Scientist: The target is a bacterial DUF2200 domain-containing protein: MNARLFAMRFADLYPAYVNKAEGKGRTRDEVDTIIAYATGVSSEDLHALVEDPESSTTVGEFFDQATLPANAHLITGSVCGVKVQEVDDPTMKKIRILDELIDELAKGKAMEKILR

The starting nanobody, numbered sequentially, is: QVQLVESGGGLVQAGGSLRLSCAASGSIPPNPDVGWYRQAPGKQRELVAAIFDTGLIYYADSVKGRFTLSRDNAKNTVYLQMNSLKPEDTAVYYCNVEADGDYWGQGTQVTVSS

Modelled complex:
């Protein structure tokens, strides 16, 4: 159960993705590109959402509405012992897919290999 | 069932540091979702920092840059390093684990004097 995560404002979680990447010398632009790829949300809409202090969009709402890329079935791996391909909940699976891609970025994988 | 023990609280001068520990025992899943909350007298309990089962870490705006959350899975322990402490950080600090249920520690008092 992931009640704390789902209830957070997405704008409050977003810096965690950026911090993970920047801590390994990668960039915010790369993070934004990966989020747009994994969720179908344009970079413009993403920025409008995360830069609005009044945004109330929760993590659960954001990912429930997300559209996975056509090649999402190719995104496999483990983040902190959780295998992405084994996640049953559809909304949580979208979160785990993004987590996997950001983890690959933080580990130094080239963008063209991340964006399958 | 999961039991949580917080430790590391105490009295410290403004500008000082404390390190809180949340040690978990019992039937603990790997990389549990752990949150640190605090409650000052007369105020509602607020989420201060959380580490999710994916390794992502959240910090409340009031503590960003001053508090650092880390995890030692070998010890089933999560740490909250609190630097540059301010009197407004004075509160009882609680850890919470989301696993097969919702588990809370008893809390540890942090008091920051000016």
């Amino acid at each position: 159960m992931n009640a704390r995560l789902f209830a957070m404002r997405f704008a409050d979680l977003y810096p965690a993705y950026v911090n993970k990447a920047e801590g390994k010398g990668r960039t915010r632009d790369e993070v934004d590109t990966i989020i747009a790829y994994a969720t179908g949300v344009s970079s413009e809409d993403l920025h409008a959402l995360v830069e609005d202090p009044e945004s109330s969009t929760t993590v659960g709402e954001f990912f429930d509405q997300a559209t996975l890329p056509a090649n999402a079935h190719l995104i496999t791996g483990s983040v902190c012992g959780v295998k992405v391909q084994e996640v049953d909940d559809p909304t949580m699976k979208k979160i785990r897919i993004l987590d996997e891609l950001i983890d690959e970025l933080a580990k130094g994988k080239a963008m063209e290999k991340i964006l399958r | 069932q999961v039991q949580l023990v917080e430790s590391g609280g105490g009295l410290v001068q403004a500008g000082g540091s404390l390190r809180l520990s949340c040690a978990a025992s019992g039937s603990i899943p790997p990389n549990p979702d752990v949150g640190w909350y605090r409650q000052a007298p007369g105020k509602q309990r607020e989420l201060v920092a959380a580490i999710f089962d994916t390794g992502l870490i959240y910090y409340a705006d009031s503590v960003k840059g001053r508090f650092t959350l880390s995890r030692d899975n070998a010890k089933n322990t999560v740490y909250l390093q609190m630097n540059s402490l301010k009197p407004e950080d004075t509160a009882v600090y609680y850890c919470n684990v989301e696993a097969d249920g919702d588990y809370w520690g008893q809390g540890t008092q942090v008091t920051v004097s000016s």

All structures and binding outcomes here are computed, not measured.

Binder Leu56 in CDR2 rests on the target's Ala16 and Tyr17, while Ile57 grazes Ala16. Does L56Y with I57T improve binding, or is it a liability?

Colleague: It's a predicted liability, so the starting sequence remains the working design. Tyr56 also reaches target Asp99, but Thr57 makes no lasting contact and binder Thr54 loses target Arg96. The larger ring may nudge the loop aside.

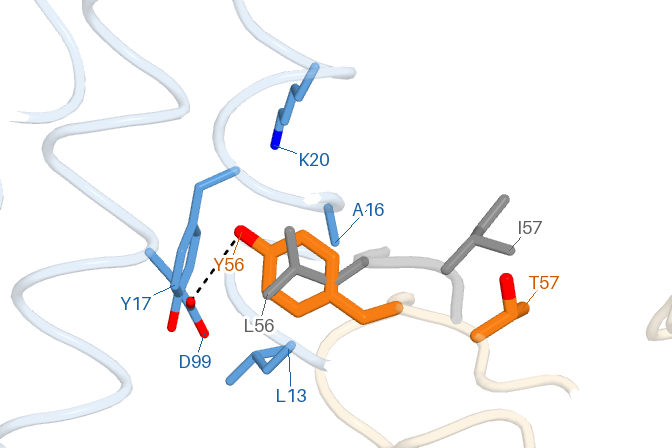
L56Y and I57T near target Ala16, Tyr17 and Asp99, with old side chains gray, new ones orange and target residues blue. Only one of the repeated predictions is pictured each time, with dashes for its possible hydrogen bonds; some don't hold up in repeat predictions, and the text doesn't count them.

Scientist: Gly35 in CDR1 skims target Arg4, and Asp53 in CDR2 hydrogen-bonds to target Asn2 and salt-bridges to Arg96. Could G35W, D53M and I57Y boost affinity?

Colleague: Yes, the predicted gain is large, and this becomes the working design. Trp35 covers the target's Arg4, Leu5 and Met8, Met53 lies against its Cys80 and Arg96, and Tyr57 stays peripheral. Binder Phe52 trades target Arg4 for Leu13, and Thr54 and Leu56 reach target Lys20. Burying more nonpolar surface probably outweighs the lost polar bonds, including binder Asp33's salt bridge to Arg4, though no mutation is isolated.

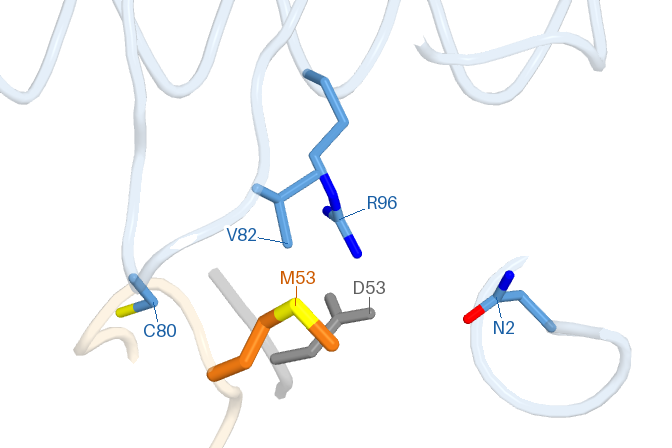
D53M beside target Asn2, Cys80, Val82 and Arg96.

Scientist: Thr54 touches the target's Val79 and Asp99 and makes a backbone hydrogen bond with its Lys20, which Leu56 also touches. Tell me what T54D with L56I does to affinity.

Colleague: It lowers predicted affinity sharply. Ile56 keeps leucine's partners, while Asp54 retains the backbone bond but shifts to target Cys80. Despite new CDR1 contacts, an acid near the target's Asp99 may be costly, as may isoleucine's branching.

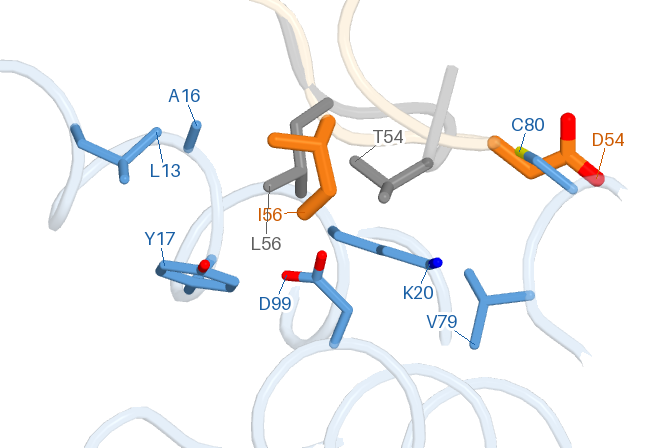
T54D and L56I near target Tyr17, Lys20, Cys80 and Asp99.

Scientist: Trp35 covers target Arg4, Leu5 and Met8, Leu56 meets Ala16, Tyr17 and Lys20, and Tyr57 grazes Ala16. Do W35G, L56Y and Y57T help or hurt?

Colleague: They hurt predicted binding badly, and the binder can't be placed reliably. Removing the tryptophan ring plausibly leaves a gap, but the other mutations may contribute.

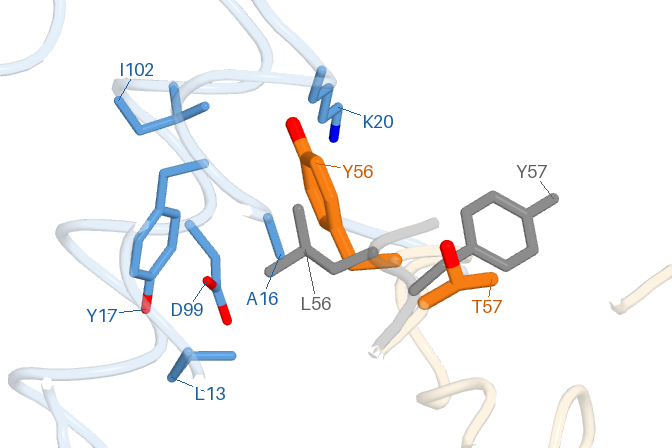
L56Y and Y57T, overlaid on the earlier pose, near target Ala16, Tyr17 and Lys20.

Scientist: Could W35D with L56Y, changing those same two packing residues, boost binding?

Colleague: No, binding is expected to fall steeply, with no dependable arrangement to inspect. Aspartate could in principle pair with target Arg4, but it is a poor substitute for a ring against Leu5 and Met8.

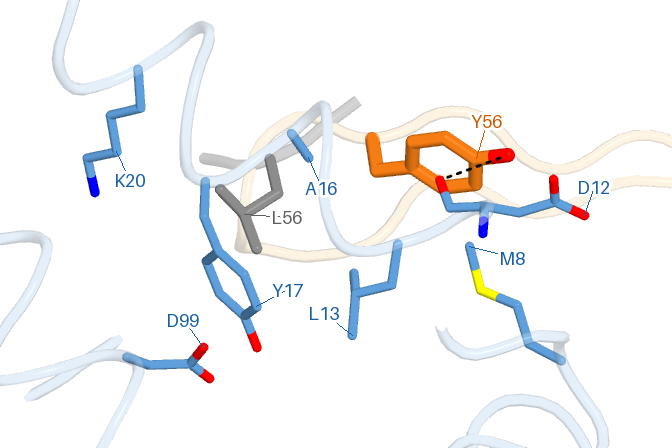
L56Y near target Ala16, Tyr17, Lys20 and Asp99.

Scientist: Asp102 in CDR3 salt-bridges to target Arg4, and Leu56 sits beside target Lys20. What do L56E and D102E do to affinity?

Colleague: They greatly lower it in the prediction, and the binding geometry becomes uncertain. D102E preserves charge, so I suspect the glutamate replacing leucine against target Ala16 and Tyr17, although the two aren't separated.

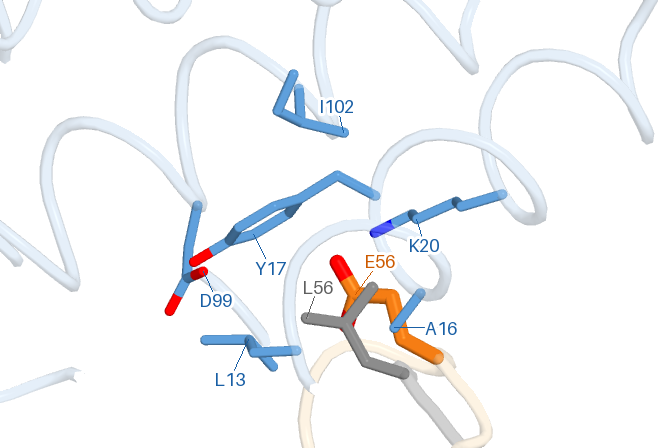
L56E near target Ala16, Tyr17, Lys20 and Asp99.

Scientist: Gly55 in CDR2 has no lasting target contact, unlike Trp35 on Arg4, Leu5 and Met8. Is W35D with G55I an improvement or a liability?

Colleague: A severe predicted liability, again without a trustworthy placement. This time Leu56 is intact, which adds to the case for Trp35, though replacing a flexible glycine could also strain the loop.

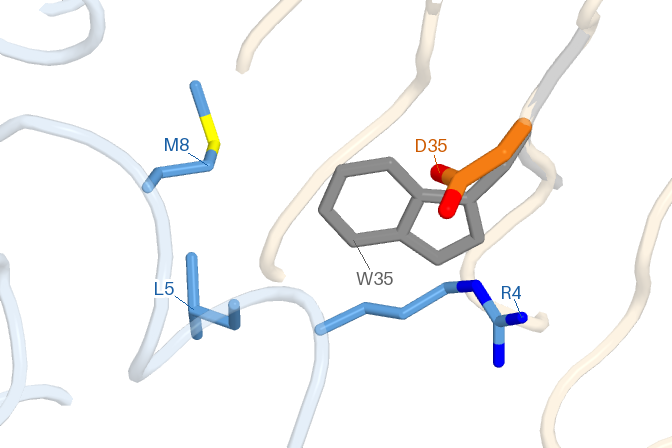
W35D, overlaid on the earlier pose, beside target Arg4, Leu5 and Met8.

Scientist: Thr54 contacts target Lys20, Val79 and Asp99, while Tyr57 only brushes Ala16. Could T54S with Y57I boost affinity?

Colleague: Yes, predicted binding improves, making this the working design. Ser54 keeps the Lys20 backbone bond and Asp99 contact but leaves Val79, and binder Asn31 settles against target Cys80. Ile57 remains marginal. Dropping threonine's methyl may ease a tight fit, though the contacts don't establish that.

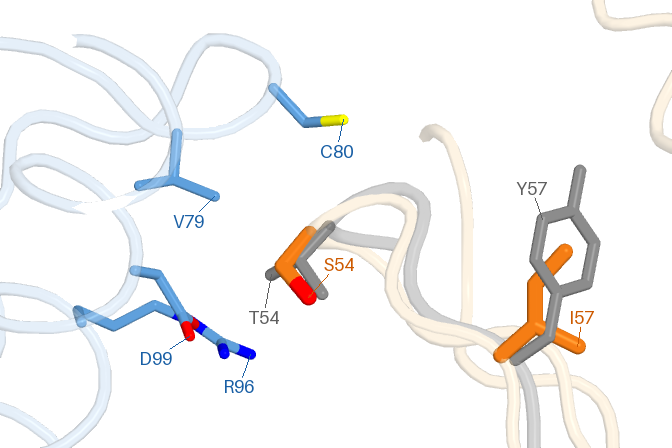
T54S and Y57I, with target Val79, Cys80, Arg96 and Asp99.

Scientist: Ser54 now touches target Lys20 and Asp99, Leu56 spans Ala16, Tyr17 and Lys20, and Ile57 grazes Ala16. Tell me what S54D, L56V and I57D do to affinity.

Colleague: They lower modelled affinity a great deal. Asp54 stops packing against target Asp99, Val56 loses Ala16, and Trp35 loses Met8, while Asp57 stays peripheral. Thinner packing and added negative charge probably outweigh a new salt bridge from binder Asp33 to target Arg96.

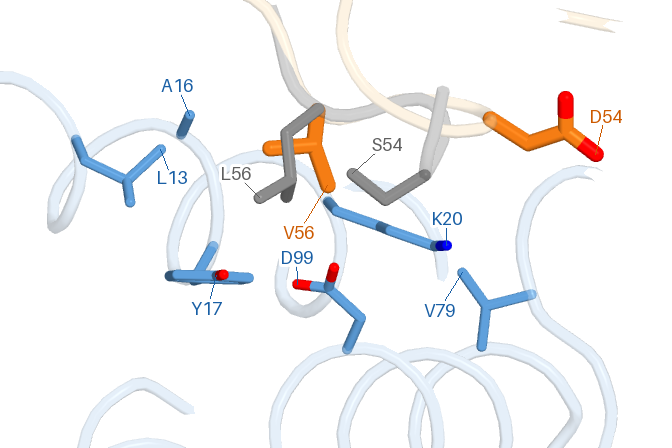
S54D and L56V near target Ala16, Tyr17, Lys20 and Asp99.

Scientist: Met53 nestles among the target's Val79, Cys80, Val82 and Arg96. Does M53A, with S54D and I57V at the positions just described, help or hurt?

Colleague: It hurts heavily in the prediction. Ala53 reaches only Cys80, Asp54 sits close to the like-charged target Asp99, and binder Phe52 loses target Leu13. Val57 still just brushes Ala16. Lost hydrophobic packing and charge repulsion are both plausible causes.

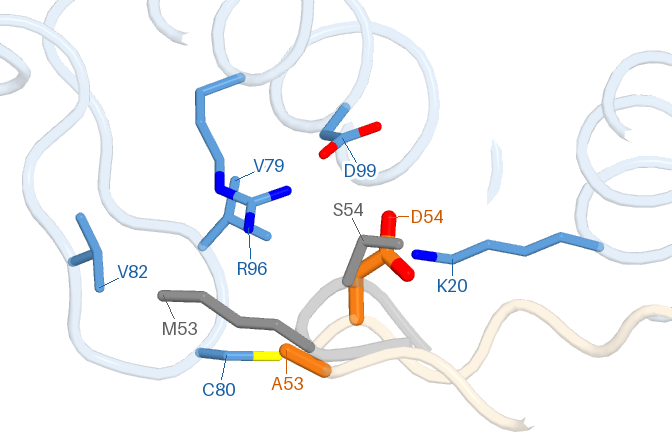
M53A and S54D near target Val79, Cys80, Val82, Arg96 and Asp99.

Scientist: Asn31 leans on target Cys80, and the binder's Ala99 and Asp100 in CDR3 skim target Met1. Could N31D, A99V and D100I boost binding?

Colleague: No, they likely reduce it. Asp31 keeps Cys80, but neither Val99 nor Ile100 holds a contact, and binder Glu98 loses the target's Asn2 and Ala3. The branched residues may reshape CDR3 and displace that glutamate.

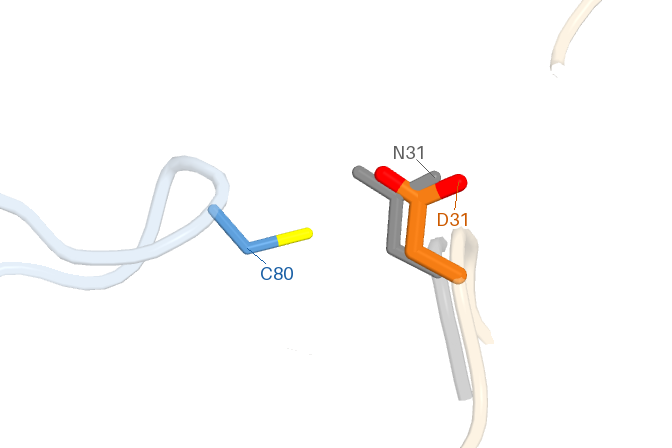
N31D beside target Cys80.

Scientist: With Trp35 on target Arg4, Leu5 and Met8, and Ser54 on Lys20 and Asp99, what do W35G and S54T do to affinity?

Colleague: Predicted affinity drops sharply. Gly35 scarcely reaches Arg4, Thr54 lacks the Lys20 bond, and binder Glu98 takes over the Arg4 salt bridge from Asp102. Threonine was compatible with the earlier large gain, so the missing tryptophan is probably the main cost.

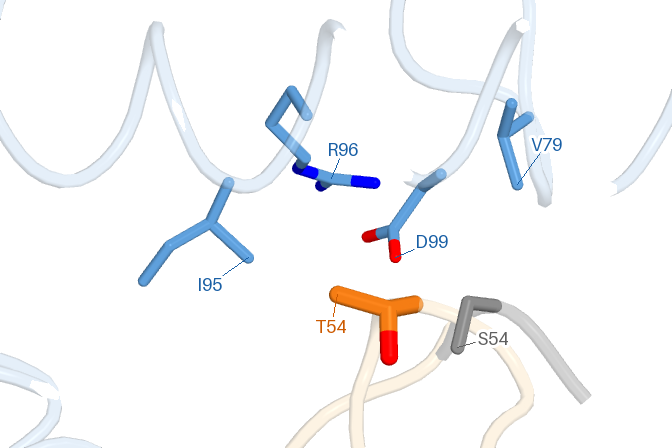
S54T near target Val79, Ile95, Arg96 and Asp99.

Scientist: Tyr58 in CDR2 rests on target Met8 and Asp12. Glu98 lies along the target's Met1, Asn2 and Ala3, hydrogen-bonding to the backbone of Ala3 and Arg4. Does Y58S with E98M improve binding, or is it a liability?

Colleague: It's a predicted liability. Ser58 gains a hydrogen bond to the Asp12 backbone but gives up the ring's packing, and Met98 merely touches Arg4. Methionine can't reproduce the carboxylate's hydrogen bonds, so either loss could matter.

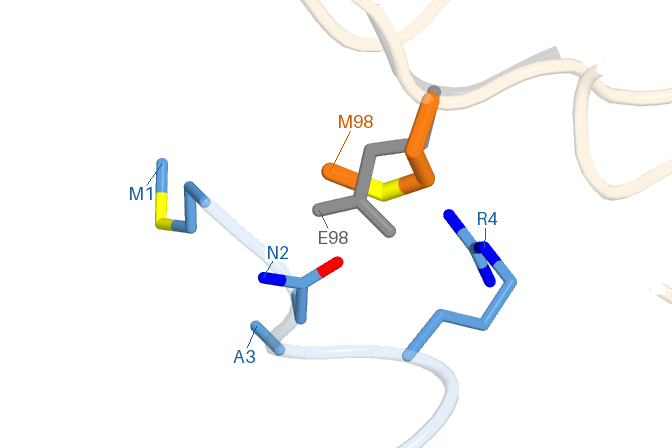
E98M beside target Met1, Asn2, Ala3 and Arg4.

Scientist: Leu56 and Tyr58 together cover target Met8, Asp12, Ala16, Tyr17 and Lys20. Could L56A with Y58E boost affinity?

Colleague: No, it likely falls a long way, and no reliable complex emerges. Alanine would strip away packing, and glutamate would bring negative charge toward the target's Asp12.

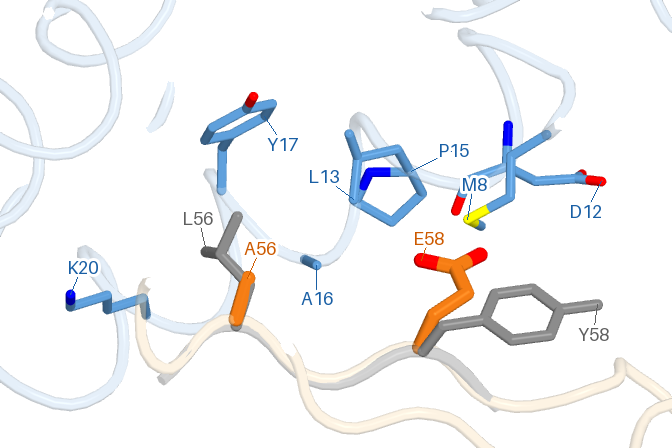
L56A and Y58E, overlaid on the earlier pose, near target Met8, Asp12, Ala16 and Tyr17.

Scientist: In CDR1, Pro30 grazes target Cys80 and Asn31 rests on it, while Ile57 in CDR2 skims Ala16. Tell me what P30S, N31S and I57Y do to affinity.

Colleague: They leave predicted affinity about level, and the working design stays. Each replacement keeps its predecessor's contact, suggesting tolerant edge positions. That also hints that Ser54, more than Ile57, drove their joint gain.

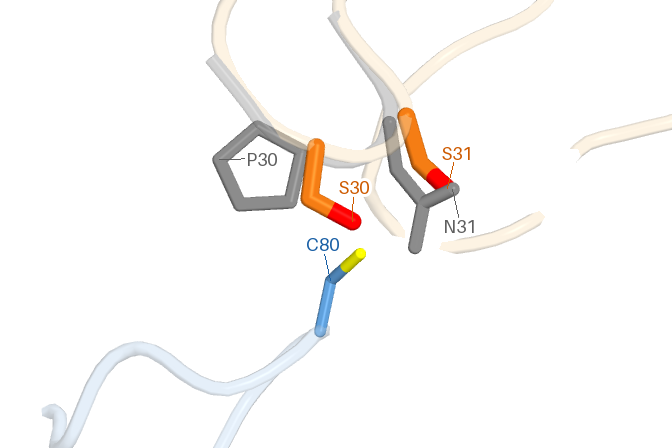
P30S and N31S beside target Cys80.

Scientist: Does P30I with E98V, changing the light Cys80 contact and the bonds to target Ala3 and Arg4, help or hurt?

Colleague: It weakens predicted binding. Ile30 remains marginal, while Val98 touches only Arg4 and loses the backbone bonds. As with methionine, the missing carboxylate is the likely reason.

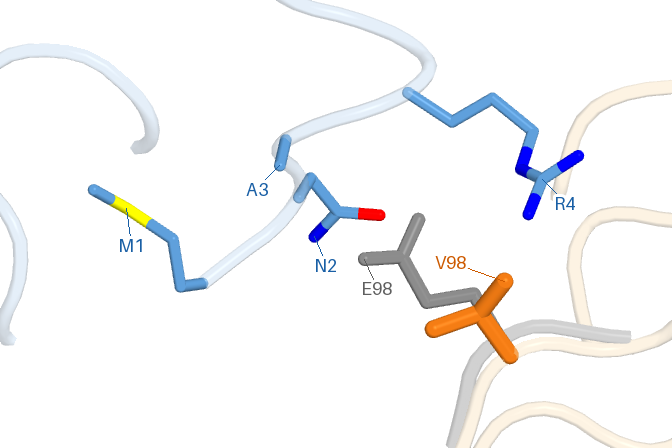
E98V beside target Met1, Asn2, Ala3 and Arg4.

Scientist: Which design comes out best, and what does this target want?

Colleague: The best carries G35W, D53M and T54S, with position 57 back to isoleucine. It is predicted to bind far better than the start, with a confidently modelled interface: QVQLVESGGGLVQAGGSLRLSCAASGSIPPNPDVWWYRQAPGKQRELVAAIFMSGLIYYADSVKGRFTLSRDNAKNTVYLQMNSLKPEDTAVYYCNVEADGDYWGQGTQVTVSS

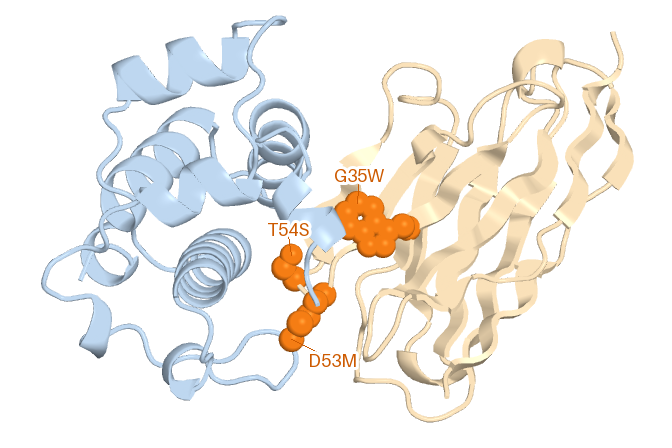
The final complex, with the target pale blue, the binder pale orange and side chains differing from the start as orange spheres.

The predictions favor a large aromatic at binder position 35 over target Arg4, Leu5 and Met8, and a long hydrophobic side chain at 53 among Val79, Cys80, Val82 and Arg96. They favor small, neutral serine at 54 beside target Asp99, leucine at 56 against Ala16, Tyr17 and Lys20, and tyrosine at 58 over Met8 and Asp12. Binder Glu98 holds the target's N-terminal backbone, while Tyr37, Asn96 and Asp102 give Arg4 polar partners and Phe52 adds hydrophobic packing.

Positions 30, 31 and 57 look more forgiving. The predictions argue against shrinking the packing residues, placing acids at 35, 54, 56 or 58, and making 98 nonpolar. Because mutations always come in groups, each single-position preference remains an inference.